The target is a YCII-related domain-containing protein from Actinomyces, possibly a single domain of the full protein. The binder is a nanobody (VHH).

Target sequence: MEIQGAPVFVINLILTENTDEKTAAEHLAAHRAWFSSHVEKGDFVLVGPRRDRERAGIIISRVTSREALDEILSEDVYFPSGAAYEVMEFTAVQGIPAVAGLLER

Starting nanobody: DVQLVESGGGLVQAGGSLRLSCAASGFTSSTVYLYWGRQAPGKGREWVSGILPSSGKTAYASSVKGRFTISRDNAKNTLYLQMNNLKPEDTALYYCAKLNLDRPNGIYWGQGTQVTVSS

The site is mostly helical, spanning target residues T23 to K41 along with E71, E75 and the loop residue V77. Small alanines (A29, A30, A33) lie among charged side chains such as E26, R32 and K41. The starting nanobody meets this surface with all three CDRs and part of its framework. Residues are numbered sequentially along each chain, without an antibody numbering scheme.

All structures and binding effects here are computed predictions, not experimental measurements. Each candidate is made from the running best and compared with it, beginning with the starting nanobody.

## Candidate 1

S54K/A59H/R103E gives a predicted loss in affinity. In the running best, S54 in CDR2 makes both side-chain and backbone hydrogen bonds to target E26. Binder A59 only grazes target E75, and R103 in CDR3 has no consistent partner. The candidate cannot be placed reliably, so its contacts are unknown. Lysine complements glutamate in charge but may be too long to stand in for serine, although the three edits cannot be separated here.

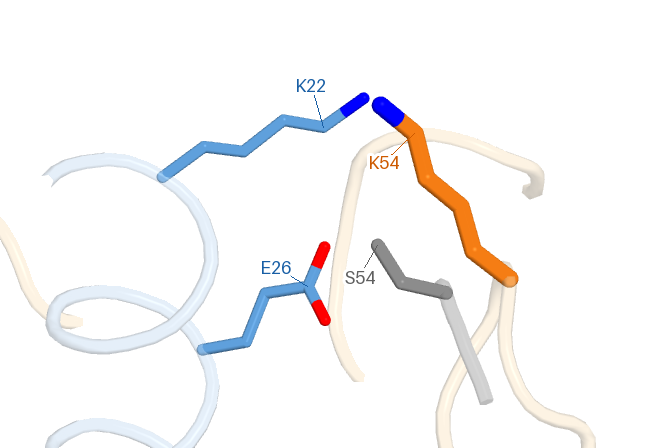
S54K overlaid on the earlier pose near target K22 and E26, with the old side chain in gray, the new one in orange and target residues in blue. Each close-up shows one of several predicted models, with close polar atoms joined by dashes; the text counts only contacts that most of the models share.

## Candidate 2

With Y35L/L52H/L99F, predicted affinity decreases. Each edit alters a packing residue in a different CDR: binder Y35 lies against target A33, L52 against target H27 and V77, and L99 against target A29. No dependable pose emerges afterward. A shorter side chain at 35, a more polar one at 52 or a bulkier one at 99 could each spoil the fit.

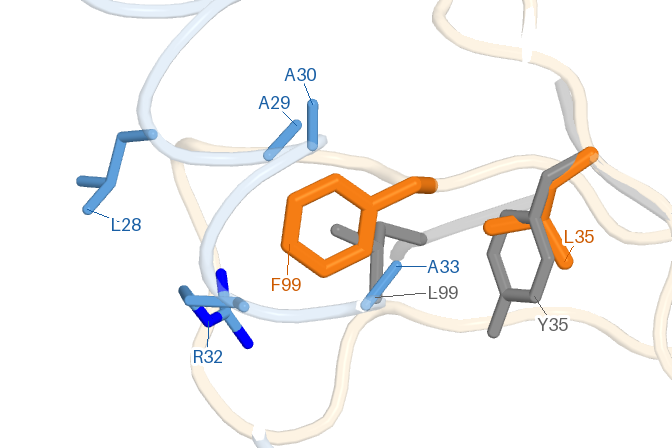
L99F and Y35L overlaid on the earlier pose, with target L28, A29, A30, R32 and A33.

## Candidate 3

S54N alone is predicted to destabilize the complex. It replaces the serine bonded to target E26, and the binding mode becomes uncertain. Asparagine can also donate hydrogen bonds, but its amide is larger and reaches farther than a hydroxyl, which suggests that polarity alone is not enough here.

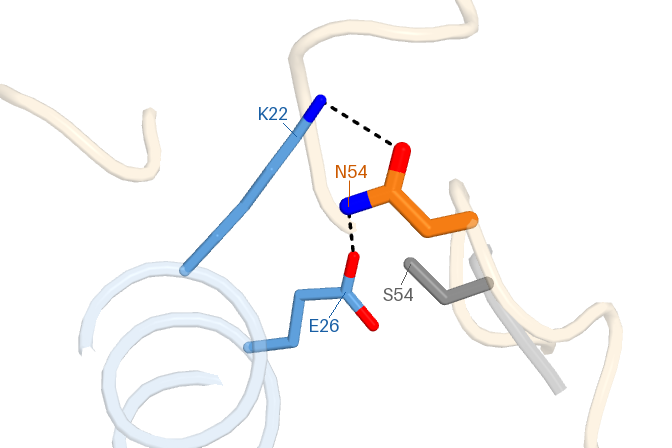
S54N beside target K22 and E26.

## Candidate 4

Y33W/L99V/R103Q lowers predicted affinity. Binder Y33 in CDR1 covers target A29, A30 and A33, with binder L99 also meeting A29, while R103 makes no lasting contact. The new contacts cannot be assigned. Tryptophan may crowd the alanine patch, or valine may fall short of it, but neither edit is tested alone.

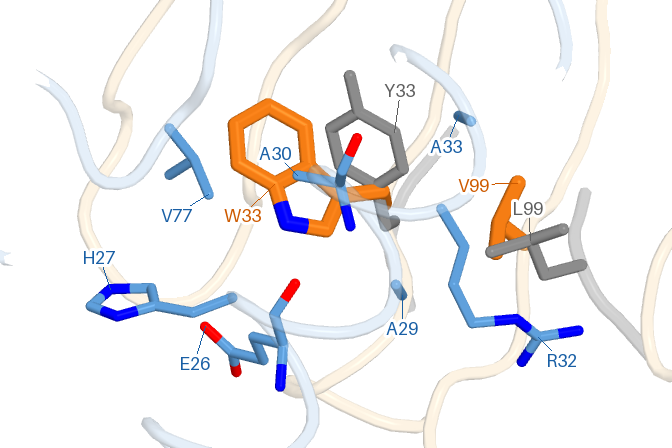
Y33W and L99V overlaid on the earlier pose, with target residues including A29, A30 and A33.

## Candidate 5

The CDR2 edits L52I/P53N/S54K bring a predicted loss. Beforehand, binder L52 rests on target H27 and V77, while binder P53 and S54 engage target E26 through packing and hydrogen bonds. Afterward, the nanobody has no well-defined placement. Losing the proline's rigidity or the serine's hydroxyl is a plausible cause, and the result says little about L52I on its own.

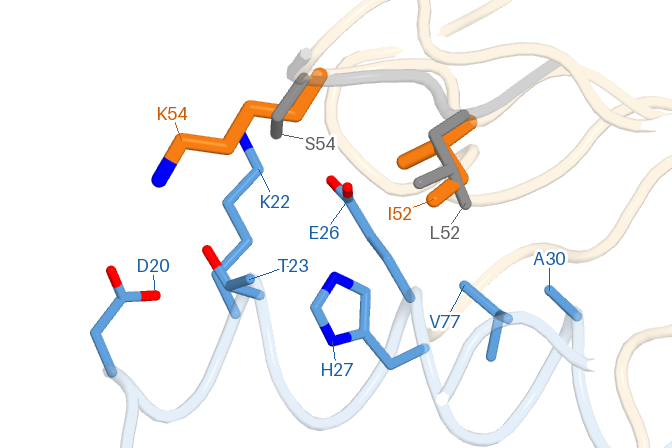
L52I and S54K overlaid on the earlier pose, with target residues including E26, H27 and V77.

## Candidate 6

Predicted affinity decreases with S54A. Alanine is serine without the hydroxyl, so it adds no bulk but cannot form a side-chain hydrogen bond to target E26. Although the pose is too uncertain to inspect, this simple deletion suggests that the hydroxyl itself matters.

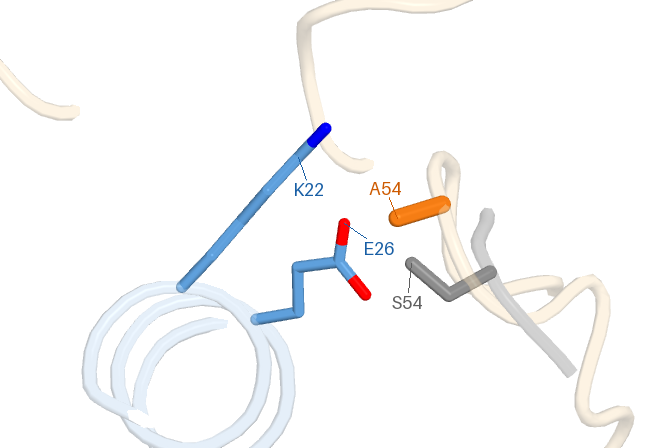
S54A with target K22 and E26.

## Candidate 7

Y35L, now by itself, is predicted to destabilize the complex. The CDR1 tyrosine touches target A33, whereas the leucine variant has no reliable placement. An alanine projects very little from its helix, so the binder must supply the reach, and a shorter, branched side chain may not manage it.

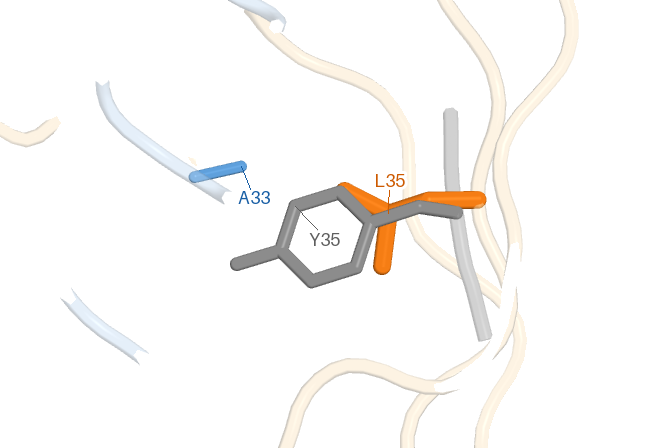
Y35L next to target A33.

## Candidate 8

L99I produces a large predicted gain. Where the CDR3 leucine touches only target A29, isoleucine contacts A29, R32 and A33. More of the loop engages too: binder L101 settles against target L28 and R32, and binder R103 gains a backbone hydrogen bond to R32. The two side chains are equal in size, so the likely advantage is shape. Branching closer to the backbone may suit the shallow surface and help position the loop. This candidate becomes the running best.

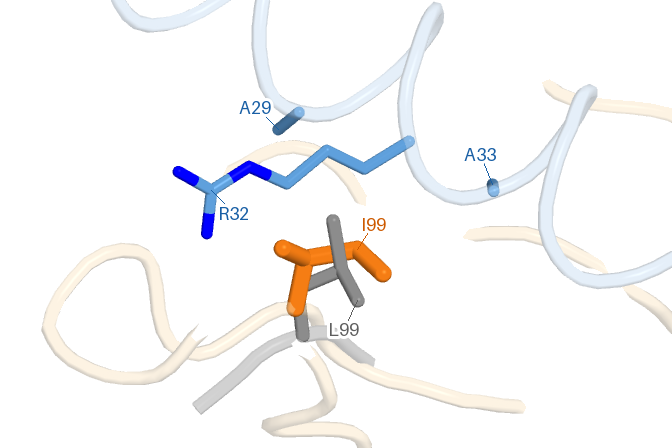
L99I with target A29, R32 and A33.

## Candidate 9

Adding S54Y causes a large predicted loss. The serine's hydrogen bonds to target E26 give way to a complex with no trustworthy pose. Tyrosine keeps a hydroxyl but carries it at the far end of an aromatic ring, probably well beyond the spot where serine meets the glutamate.

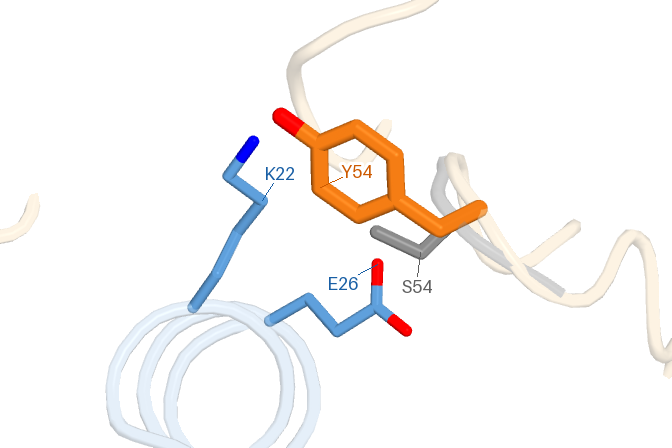
S54Y near target K22 and E26.

## Candidate 10

With L34P, predicted affinity increases. Neither leucine nor proline at this CDR1 position makes a steady contact with the target, but the neighbors change. Binder V32 now lies against target E26 and A29, and binder Y33 picks up contact with target A33, while the backbone hydrogen bond from binder R103 to target R32 disappears. Proline restricts the backbone and may act indirectly by presenting CDR1 more favorably to the helix. L34P joins L99I in the running best.

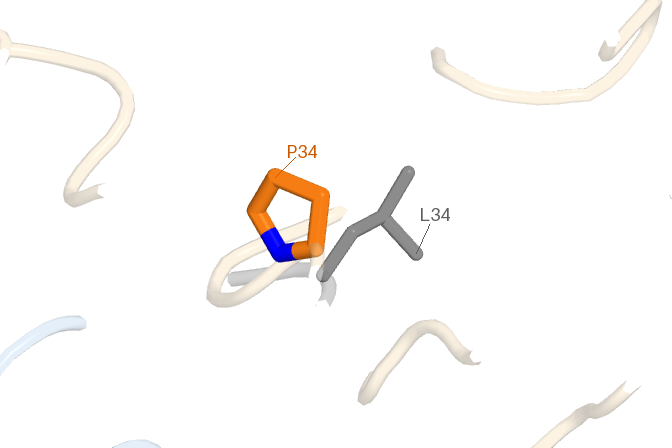
L34P, with no target residue close enough to be drawn.

## Candidate 11

L52N is predicted to destabilize the complex greatly. In the running best, the leucine fits against target E26, H27 and V77, and with asparagine the binding mode is unresolved. Since the two side chains have similar outlines, the likely problem is a polar amide where the valine and the histidine ring favor a nonpolar partner.

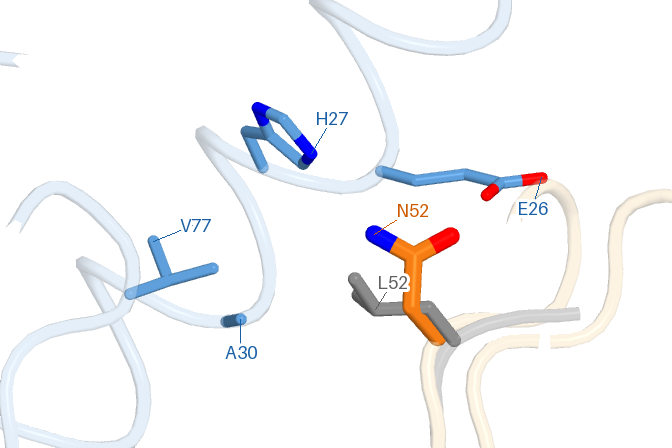
L52N overlaid on the earlier pose, with target E26, H27, A30 and V77.

## Candidate 12

Predicted affinity falls sharply with Y33G. The tyrosine ring spreads over target A29, A30 and A33, and without it no convincing pose is found. Glycine offers no side chain to cover these methyl groups, and its flexibility may also loosen CDR1.

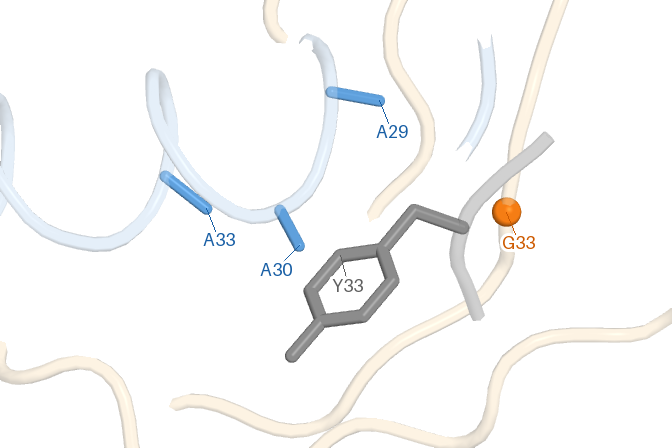
Y33G with target A29, A30 and A33.

## Candidate 13

P53L/S54E/N105Y results in a large predicted loss. Binder P53 and S54 both engage target E26 beforehand, while N105 in CDR3 only brushes target R32. The candidate's own contacts are undetermined. Putting a glutamate beside target E26 could trade hydrogen bonding for charge repulsion, though the other two edits may contribute.

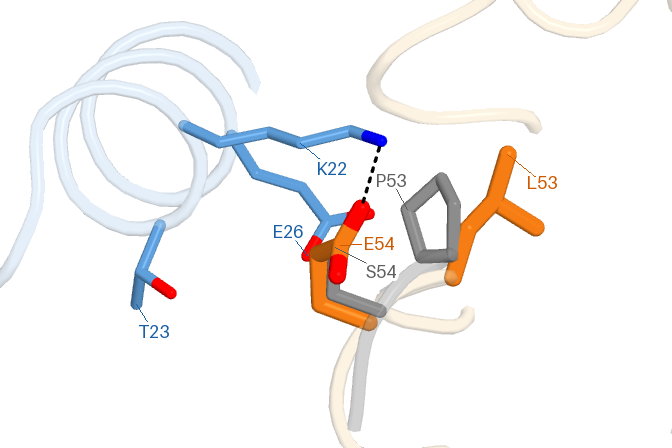
S54E and P53L with target K22, T23 and E26.

## Candidate 14

Y35M/L52I/R103E is predicted to stabilize the complex. Binder M35 keeps the contact with target A33, I52 keeps those with target E26, H27 and V77, and E103, like the arginine before it, has no regular partner. Elsewhere, binder W47 gains packing against target W34 and binder N105 forms a hydrogen bond to target R32, while binder L101 loses touch with target A25.

Flexible, unbranched methionine may reach target A33 in a way that leucine in candidate 7 cannot, although the surrounding sequence differs. No single edit can be credited with the gain, and all three pass into the running best.

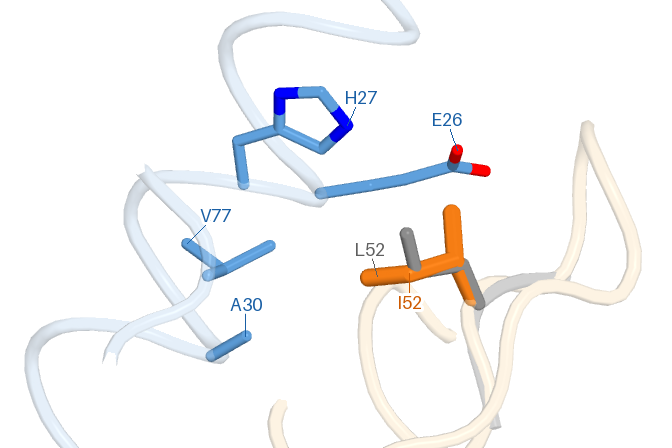
L52I with target E26, H27, A30 and V77.

## Candidate 15

S54L leads to a steep decrease in predicted affinity. The serine is still hydrogen bonded to target E26 in the running best, and the leucine variant cannot be positioned with confidence. Leucine removes the side-chain donor and puts nonpolar bulk next to a carboxylate, both probably unfavorable.

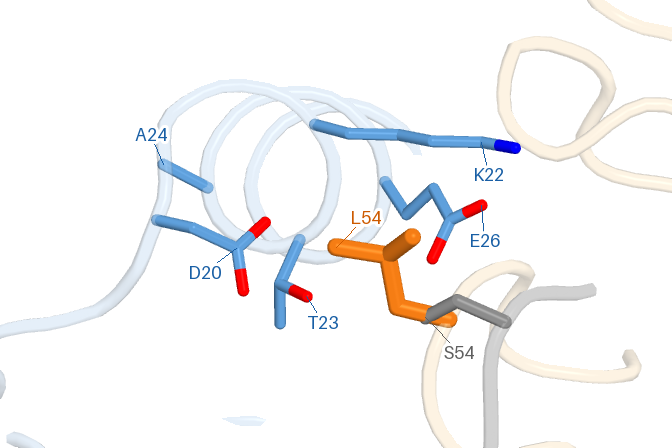
S54L overlaid on the earlier pose, with target residues including K22, T23 and E26.

## Candidate 16

P104E leaves predicted affinity about the same. The CDR3 proline only skims target R32, and the glutamate forms no steady contact despite the opposite charges. The hydrogen bond from binder N105 to R32 is also lost, which suggests that it contributes little. The edit is not carried forward.

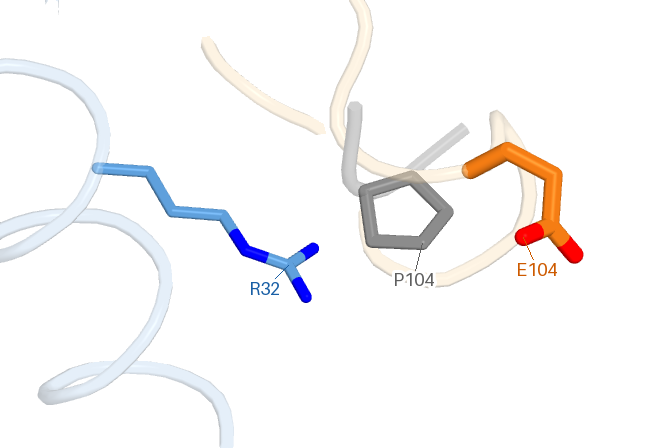
P104E near target R32.

## Candidate 17

A large predicted loss follows S54N/P104L/N105W. The edits replace two hydrogen-bonding residues, S54 at target E26 and N105 at target R32, along with the lightly engaged P104. The resulting pose is unreliable. S54N is a reasonable suspect because it is unfavorable alone in candidate 3, but the added bulk in CDR3 may also cost something.

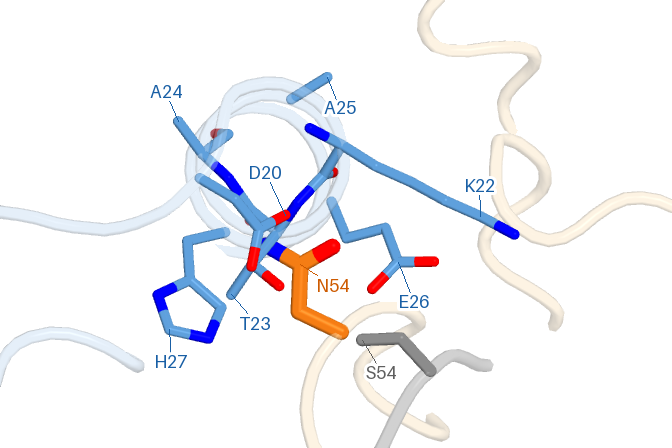
S54N overlaid on the earlier pose, with target residues including K22, E26 and H27.

## Candidate 18

P53R is predicted to destabilize the complex substantially. Proline sits against target E26, whereas arginine hardly contacts it, even with a complementary charge. Binder V32 also loses its packing against target A25 and A29. The compact, rigid proline may therefore help seat CDR1 as well as its own loop. The running best is unchanged.

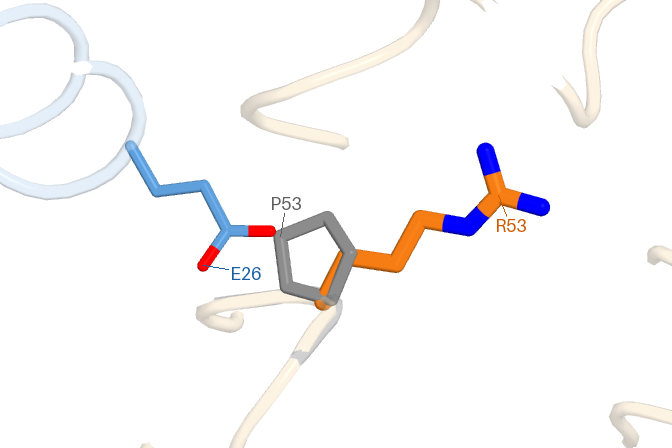
P53R beside target E26.

## What the target wants from a binder

The best design overall is candidate 14, which carries L34P/Y35M/L52I/L99I/R103E. It shows a large predicted gain over the start, and its interface is modelled with confidence.

Final nanobody: DVQLVESGGGLVQAGGSLRLSCAASGFTSSTVYPMWGRQAPGKGREWVSGIIPSSGKTAYASSVKGRFTISRDNAKNTLYLQMNNLKPEDTALYYCAKINLDEPNGIYWGQGTQVTVSS

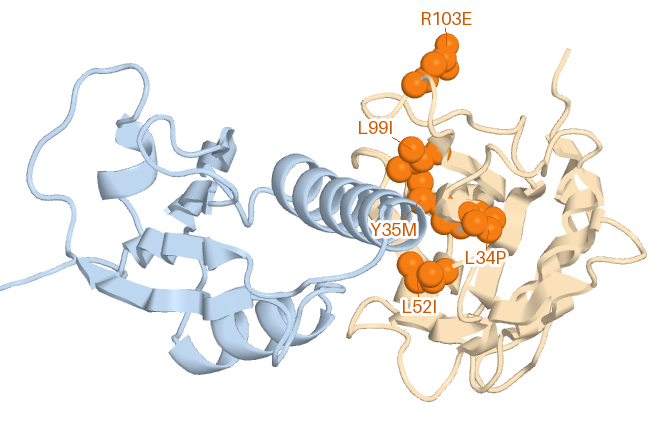
The whole final complex, with the target in pale blue, the binder in pale orange and side chains that differ from the start as orange spheres.

The predictions favor close packing over the target's alanine patch at A29, A30 and A33. On the binder, that means a broad tyrosine ring at 33, isoleucine in preference to leucine at 99, and methionine or tyrosine at 35. Proline at 34 helps without a contact of its own, apparently by bringing binder V32 against the helix.

Around target E26, they favor a compact CDR2, with leucine or isoleucine at 52 reaching target H27 and V77, proline at 53, and serine at 54 to supply the hydrogen bonds. The framework also takes part in the modelled interface, although no edit tests it. Binder E46 forms a salt bridge with target K41, binder W47 contacts target A33, W34, S37 and E75, and binder S62 hydrogen bonds to target E71 and E75.

The predictions argue most consistently against replacing binder S54, since every candidate that does so fares worse. They also disfavor asparagine at 52, arginine at 53, glycine at 33 and leucine at 35. Binder positions 103 and 104 appear more tolerant, but placing an opposite charge near target E26 or R32 produces no new salt bridge in any reliable pose. Shape and a well-placed hydroxyl appear to count for more at this site.